# A nanobody against a RelE/ParE toxin, mutation by mutation

The target was a type II toxin-antitoxin system RelE/ParE family toxin from Actinomycetota.

Target sequence: MNPTDVELHDEIEAWLSRLGQRDWDRVAVIIDRLATSGAAVRMPLSRSLGDGLFELRFTLRQTARRITYRFTKDGRIVLLTTFRKQRGNERHEVARAKRVAAQCAIEYP

Starting nanobody, numbered sequentially along the chain: QVQLQESGGGLVQPGGSLRLSCAASGFPFRIYAMSWVRQAPGEGREWVSSIGAFGGTTYYADSVKGRFTIARDNVKNTLYLLMDSLKSDDTAVYYCAKDVGLNLNGGNFDYWGQGTQVTVSS

Co-folded model of the target and the binder:
């Protein structure tokens, strides 16, 4: 079974390009696990946020990190937003990710 | 601005070897899958090989398996194709192509190099 194709929204491209090599290596393993598992990925690595939006959950530099993503109609994964989980910020970040996902779905159904 | 510049092509005898290079700039090279695609005279483009963003997963067309090796150097932002046991059928212009994503997406390349000519002849 081939891994699911993973594409990058602008925010994720910018964020990944700024990572130092050690951080990149750790994030790449997480993304590879997502690509390999595709729609079968589950807690604790991934959580549904509703409306077809999902989040990857992992630790980077001792801080909880999230990457939100969605599936396209043809089964590709698009990584959308990223944030550090902080006290009180998750509701705002999920709302933002839903707005980005909605715009992405217009361009890439 | 994305730039891909191939080099290393040339004239070689059957059974010979060549190493192609593709210098990449204008984008974060290490985070994208990369591919080699070739075009023989009078023919369409034929996918040759791909390498994923993680540097571990490689893919080859059946026509080149066991003879060609794809590699990348994410420090130098350079893609390579090591071609061994070359045959006349390998004669083509070889293009470096950037995938839109981290994984192989066989039909979705957003940027291409200008190509380098490989000629295998006696």
């Amino acid at each position: 079974m081939n891994p699911t194709d993973v594409e990058l929204h602008d925010e994720i491209e910018a964020w990944l390009s700024r990572l130092g090599q050690r951080d990149w290596d750790r994030v790449a393993v997480i993304i590879d696990r997502l690509a390999t598992s595709g729609a079968a990925v589950r807690m604790p690595l991934s959580r549904s946020l509703g409306d077809g939006l999902f989040e990857l959950r992992f630790t980077l530099r001792q801080t909880a990190r999230r990457i939100t993503y969605r599936f396209t109609k043809d089964g590709r994964i698009v990584l959308l937003t990223t944030f550090r989980k902080q006290r009180g910020n998750e509701r705002h970040e999920v709302a933002r990710a839903k707005r980005v996902a909605a715009q992405c779905a217009i361009e890439y159904p | 601005q994305v730039q891909l510049q191939e080099s290393g092509g040339g004239l070689v005898q059957p059974g010979g070897s060549l190493r192609l290079s593709c210098a990449a700039s204008g984008f974060p090279f290490r985070i994208y899958a990369m591919s080699w695609v070739r075009q023989a005279p009078g023919e369409g483009r034929e996918w040759v090989s791909s390498i994923g963003a993680f540097g571990g997963t490689t893919y080859y067309a059946d026509s080149v398996k066991g003879r060609f090796t794809i590699a990348r150097d994410n420090v130098k932002n350079t893609l390579y194709l090591l071609m061994d046991s070359l045959k006349s059928d390998d004669t083509a212009v070889y293009y470096c192509a950037k995938d839109v994503g981290l994984n192989l997406n066989g039909g979705n390349f957003d940027y291409w190099g200008q190509g380098t000519q490989v000629t295998v002849s006696s």

All structures and binding outcomes here were predicted by computer, not measured.

## CDR1, CDR2 and the helices around target Trp24

The first candidate carried R30Y. In the starting design, the initial reference, Arg30 of CDR1 lay against target Trp24 and hydrogen-bonded to Gln21 and the backbone of Leu16 and Leu19. Predicted affinity was lower. Tyrosine kept Trp24 and bonded to the backbone of Leu16 and Ser17, but its rigid ring apparently could not reproduce arginine's network. Binder Ile31 also lost touch with target Leu8 and Glu13.

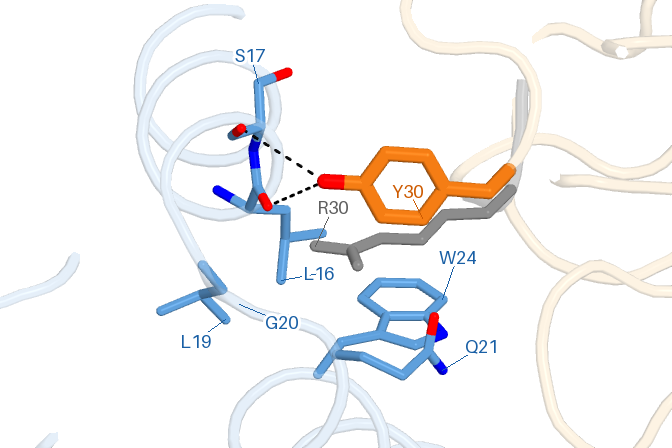
R30Y, with the old side chain gray, the new one orange, and target residues including Leu16, Gln21 and Trp24 blue. Only one of the repeated predictions is pictured each time, with dashes for its possible hydrogen bonds; the text goes by what most predictions agree on, which may be fewer bonds.

R30V replaced the same hydrogen-bonding arginine with valine. This was predicted to be severely damaging. No reliable binding arrangement emerged, though a short hydrophobic side chain could not have supplied arginine's polar bonds.

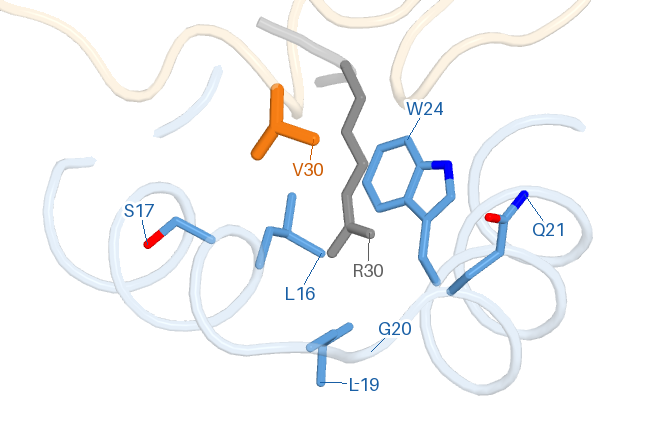
R30V beside target Leu16, Leu19, Gln21 and Trp24.

The next candidate paired F54K with V100R. Phe54 in CDR2 had rested on target Trp24, Ala28, Ile31 and Asp32, and Val100 in CDR3 on target Glu7. The pair was expected to reduce affinity. Lys54 retained only Ala28, while Arg100 still touched Glu7 and binder Asn108 gained a hydrogen bond to it. Lost aromatic packing was a plausible cause, but neither mutation was tested alone.

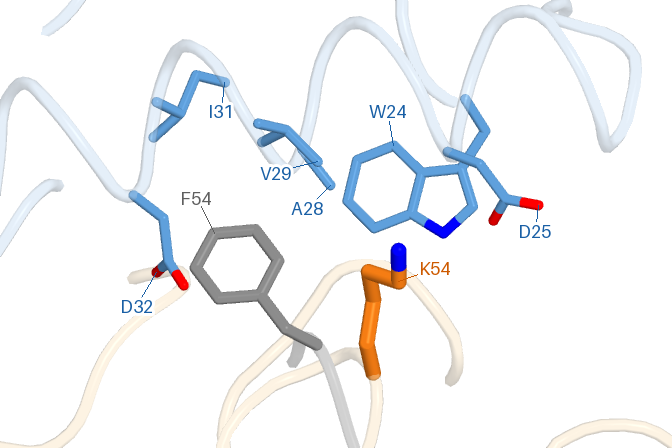
F54K near target Trp24, Ala28, Ile31 and Asp32.

R30S put serine where arginine had reached target Leu16, Leu19, Gln21 and Trp24. The change was predicted to be deleterious. Serine, presumably too short, found no stable partner, and the nanobody shifted: its Ala53 and Leu102 met target Trp24, while its Phe54 left target Ala28 and Ile31.

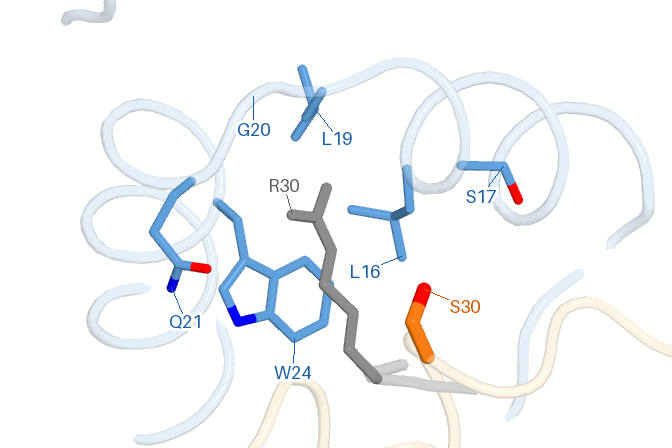
R30S with target Leu16, Leu19, Gln21 and Trp24.

P28Y changed a CDR1 proline that sat against target Glu13 and Ser17. Predicted affinity fell below that of the reference. Tyrosine touched the same residues, but binder Arg30 lost its hydrogen bond to target Gln21, suggesting that proline's rigidity helped position its neighbor.

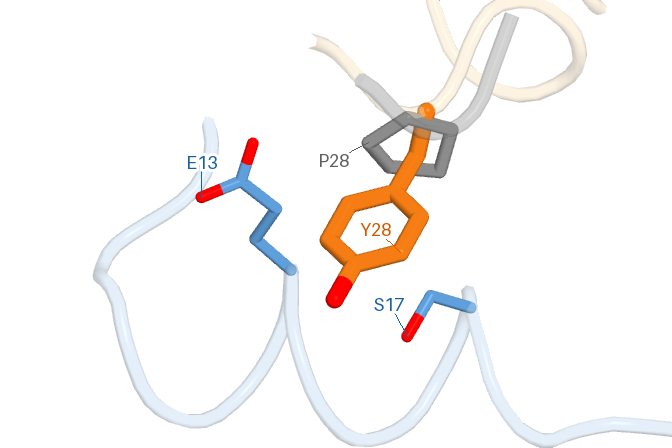
P28Y next to target Glu13 and Ser17.

## The hydrophobic surface around target Val6 and Leu8

L102V shortened a CDR3 leucine that contacted target Val6, Leu8 and Ile31 and shared a backbone hydrogen bond with Val6. The mutation was predicted to be neutral, and the reference stayed. Valine gave up target Ile31 but kept the rest, which was apparently enough to match leucine.

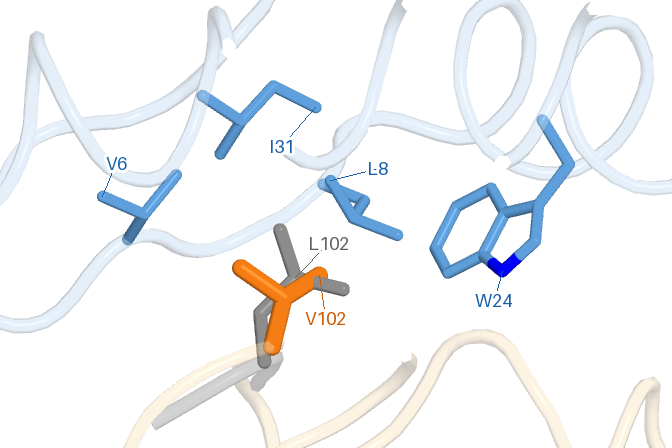
L102V among target Val6, Leu8, Trp24 and Ile31.

I31Y enlarged the binder's own Ile31, a CDR1 residue nestled among target Leu8, Glu13, Leu16 and Trp24. It was expected to reduce affinity sharply. The nanobody could not be placed with confidence, perhaps because the space was too tight for a tyrosine ring.

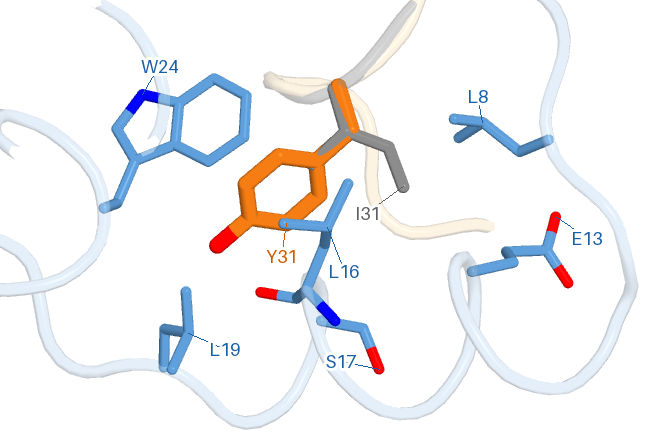
I31Y, laid onto the reference's pose, with target Leu8, Glu13, Leu16 and Trp24.

Next door, Y32H altered a tyrosine that leaned on target Leu8 and Glu13 and hydrogen-bonded to the latter. Predicted affinity was far lower. The complex was too uncertain to yield contacts, but the smaller, more polar histidine may have been unable to combine packing with bonding.

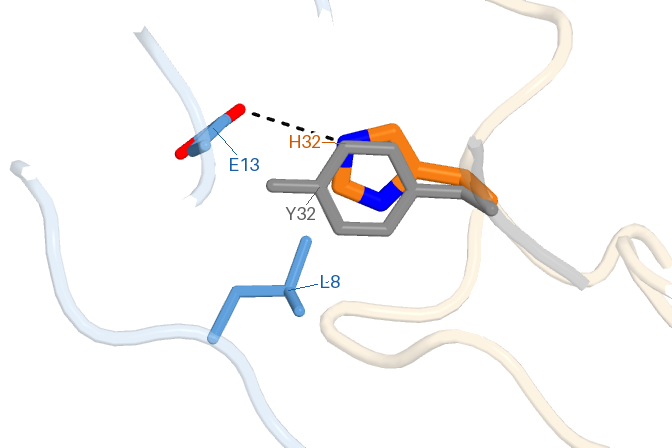
Y32H beside target Leu8 and Glu13.

I31R and L102A came together. Binder Ile31 had touched target Leu8, Glu13, Leu16 and Trp24, and binder Leu102 had touched target Val6, Leu8 and Ile31. The combination was predicted to be strongly deleterious, and it gave no dependable structure. Burying a charge, removing hydrophobic bulk, or both could have been responsible.

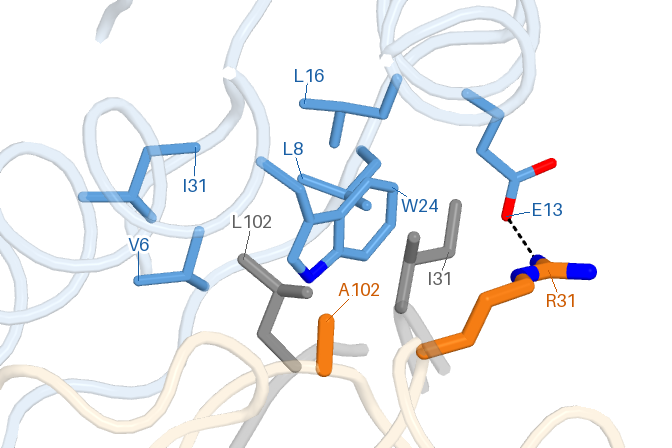
I31R and L102A with target Val6, Leu8, Glu13, Leu16, Trp24 and Ile31.

L102F put an aromatic ring where leucine had met target Val6, Leu8 and Ile31. It was expected to enhance affinity, and this candidate became the reference. Phe102 kept the backbone bond and the contacts with target Val6 and Ile31, trading Leu8 for Trp24 and Ala28. Binder Phe54 moved from target Ile31 to Val29. The larger ring probably filled the space between strand and helix more completely.

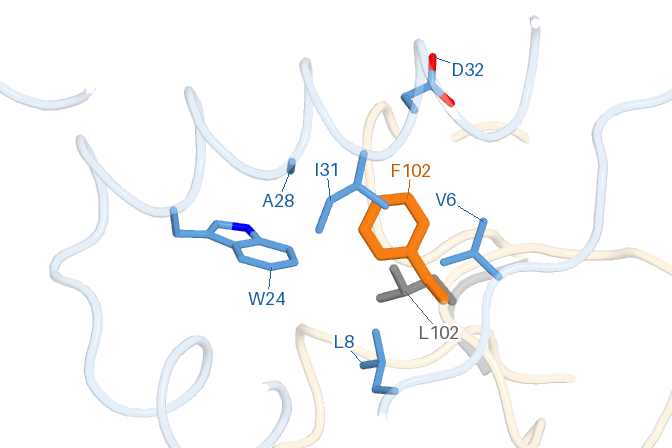
L102F among target Val6, Leu8, Trp24, Ala28 and Ile31.

## CDR3 along the target's N-terminal segment

N103G removed a CDR3 asparagine that hydrogen-bonded to the backbone of target Thr4 and Val6. Predicted affinity dropped steeply. Glycine only grazed target Asp5 and Val6, and binder Tyr32, Phe54 and Phe102 lost target Leu8, Val29 and Trp24, respectively, although Phe54 picked up Trp24. The asparagine likely anchored the loop in a way flexible glycine could not.

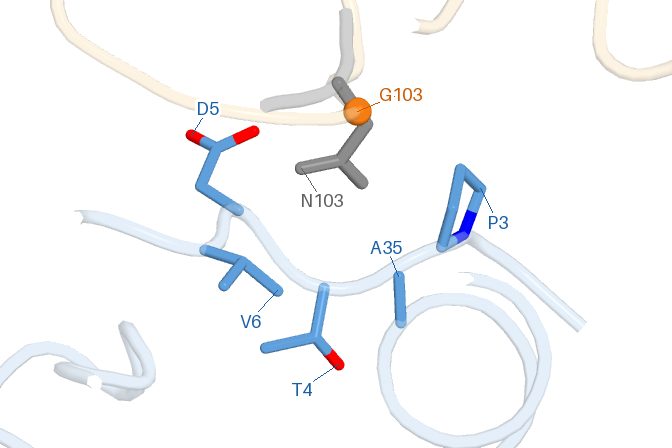
N103G near target Pro3, Thr4, Asp5 and Val6.

L104A trimmed the adjacent leucine, which only brushed target Asp5. This was predicted to be beneficial and was carried forward. Alanine had no consistent target contact, but the backbone of binder Gly106 gained a hydrogen bond to Asp5. The effect was probably indirect, with a smaller side chain letting the loop settle.

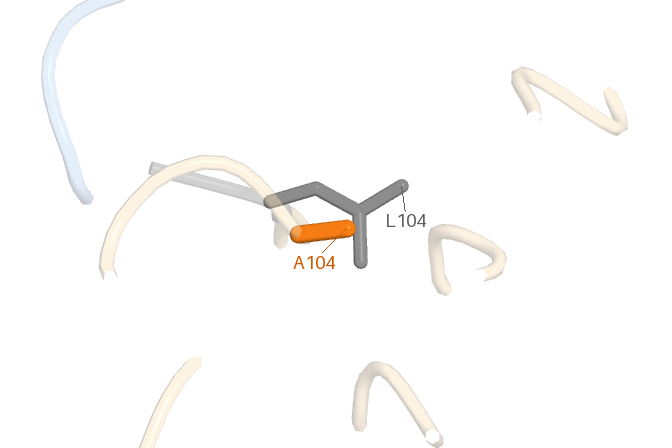
L104A, with no target residue close enough to be drawn.

V100R was then combined with N108V. Binder Val100 had rested against target Glu7, which binder Asn108 only skimmed. Predicted affinity was higher, and both mutations joined the reference. Arg100 formed a salt bridge with Glu7 and both contacted and hydrogen-bonded to target Tyr108, while Val108 made no lasting contact. Charge pairing was an attractive explanation, but the credit belonged to the pair: alongside F54K, with Asn108 still present, the same arginine had formed no salt bridge.

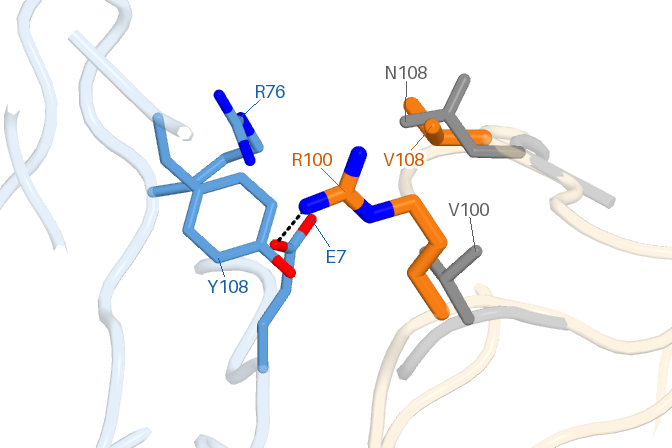
V100R and N108V with target Glu7, Arg76 and Tyr108.

## Between the target's strand and helix

F102I exchanged the ring touching target Val6, Trp24, Ala28, Ile31 and Asp32 for a branched aliphatic side chain. The swap was expected to reduce affinity. Isoleucine kept the backbone bond and most partners but missed Ala28 and Asp32, probably for lack of reach. Binder Ala53 gained target Trp24, while binder Gly106 lost its bond to Asp5.

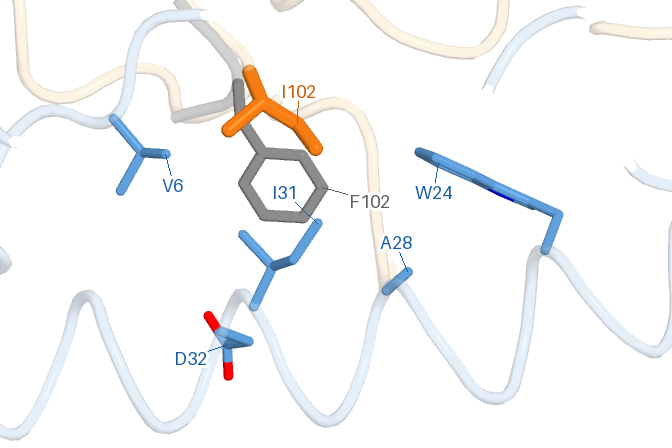
F102I among target Val6, Trp24, Ala28, Ile31 and Asp32.

F102T placed a small polar residue where the same ring had spanned strand and helix. It was predicted to be highly damaging. Threonine kept the backbone bond, added a hydrogen bond to target Val6's backbone and touched Leu8, but lost the helix. Binder Phe54 shifted onto target Trp24 and Ile31, binder Asn103 and Gly106 lost their bonds to Val6 and Asp5, and binder Asp99 approached the like-charged Asp5. The extra hydrogen bond seemed a poor substitute for hydrophobic bulk.

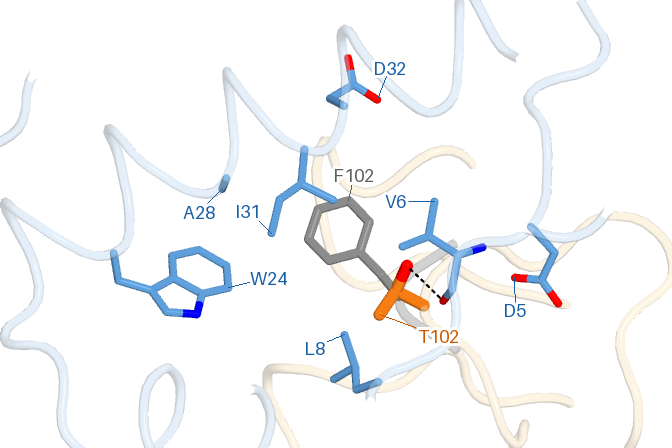
F102T with target Asp5, Val6, Leu8, Trp24 and Ile31.

## The target's acidic side chains

Y32H was paired with F54R. Binder Tyr32 had contacted target Leu8 and Glu13, bonding to the latter, and binder Phe54 had lain on target Ala28 and Val29. Predicted affinity was much lower. His32 kept the hydrogen bond but not the packing, while Arg54 added target Trp24 and a salt bridge to Asp32. Binder Phe102 traded those same residues for Leu8, and Gly106's bond to target Asp5 disappeared. Histidine was the likelier cause given its earlier result alone, though arginine may also have displaced Phe102.

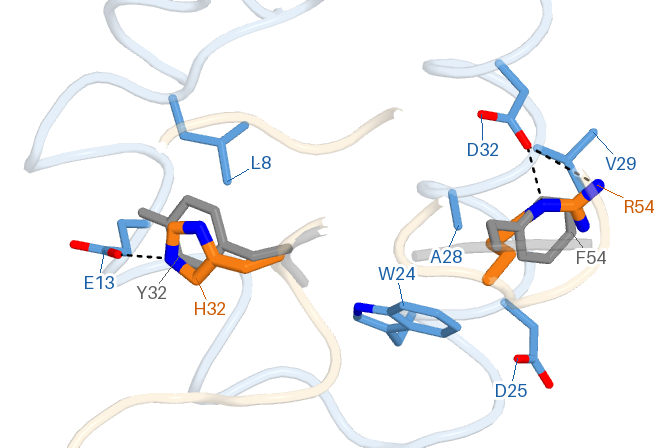
Y32H and F54R with target Leu8, Glu13, Trp24, Ala28 and Asp32.

R100Y replaced the arginine that engaged target Glu7 and Tyr108. The mutation was expected to reduce affinity greatly. Tyrosine merely rested on Glu7, and binder Asn105 and Gly106 lost their links to target Pro3 and Asp5. A neutral ring could not maintain the salt bridge, which had probably helped hold CDR3 in place.

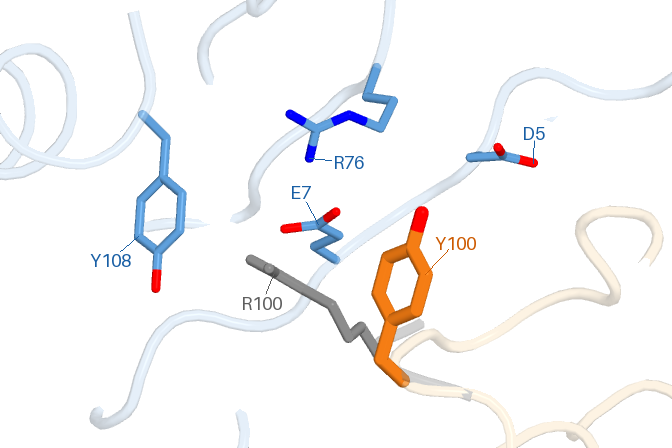
R100Y near target Asp5, Glu7, Arg76 and Tyr108.

## The whole interface

The best design carried V100R, L102F, L104A and N108V, all in CDR3. Its interface was modelled with confidence, and its predicted affinity was far higher than the starting nanobody's.

Final sequence: QVQLQESGGGLVQPGGSLRLSCAASGFPFRIYAMSWVRQAPGEGREWVSSIGAFGGTTYYADSVKGRFTIARDNVKNTLYLLMDSLKSDDTAVYYCAKDRGFNANGGVFDYWGQGTQVTVSS

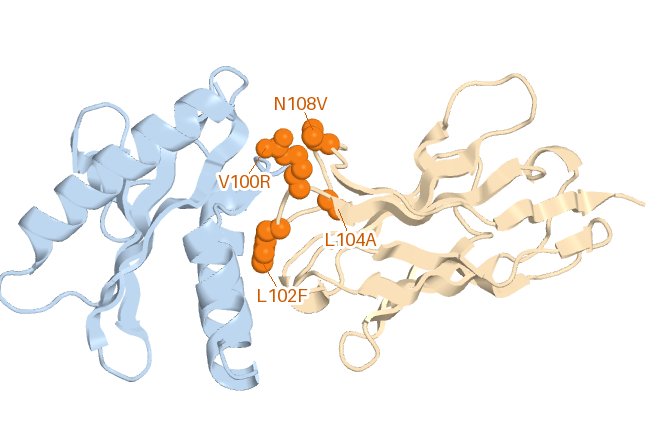
The final complex, with the target pale blue, the binder pale orange, and side chains that differ from the start as orange spheres.

In CDR1, the predictions favored the original residues: rigid Pro28, long hydrogen-bonding Arg30, compact hydrophobic Ile31, and Tyr32 for both packing and bonding at target Glu13. Phe54 remained on the target's helix, although its charged replacements were only tried alongside other mutations.

In CDR3, they favored an aromatic ring at 102 between target Val6 and the Trp24 helix, asparagine at 103 to hold the target's backbone, and a small residue at 104. Arginine at 100, accompanied by Val108, suited target Glu7 and Tyr108. The changes to avoid, by these predictions, were replacing Arg30, crowding binder position 31, shrinking Tyr32 or Phe102, stripping the side chain from Asn103, and exchanging Arg100 for a neutral ring.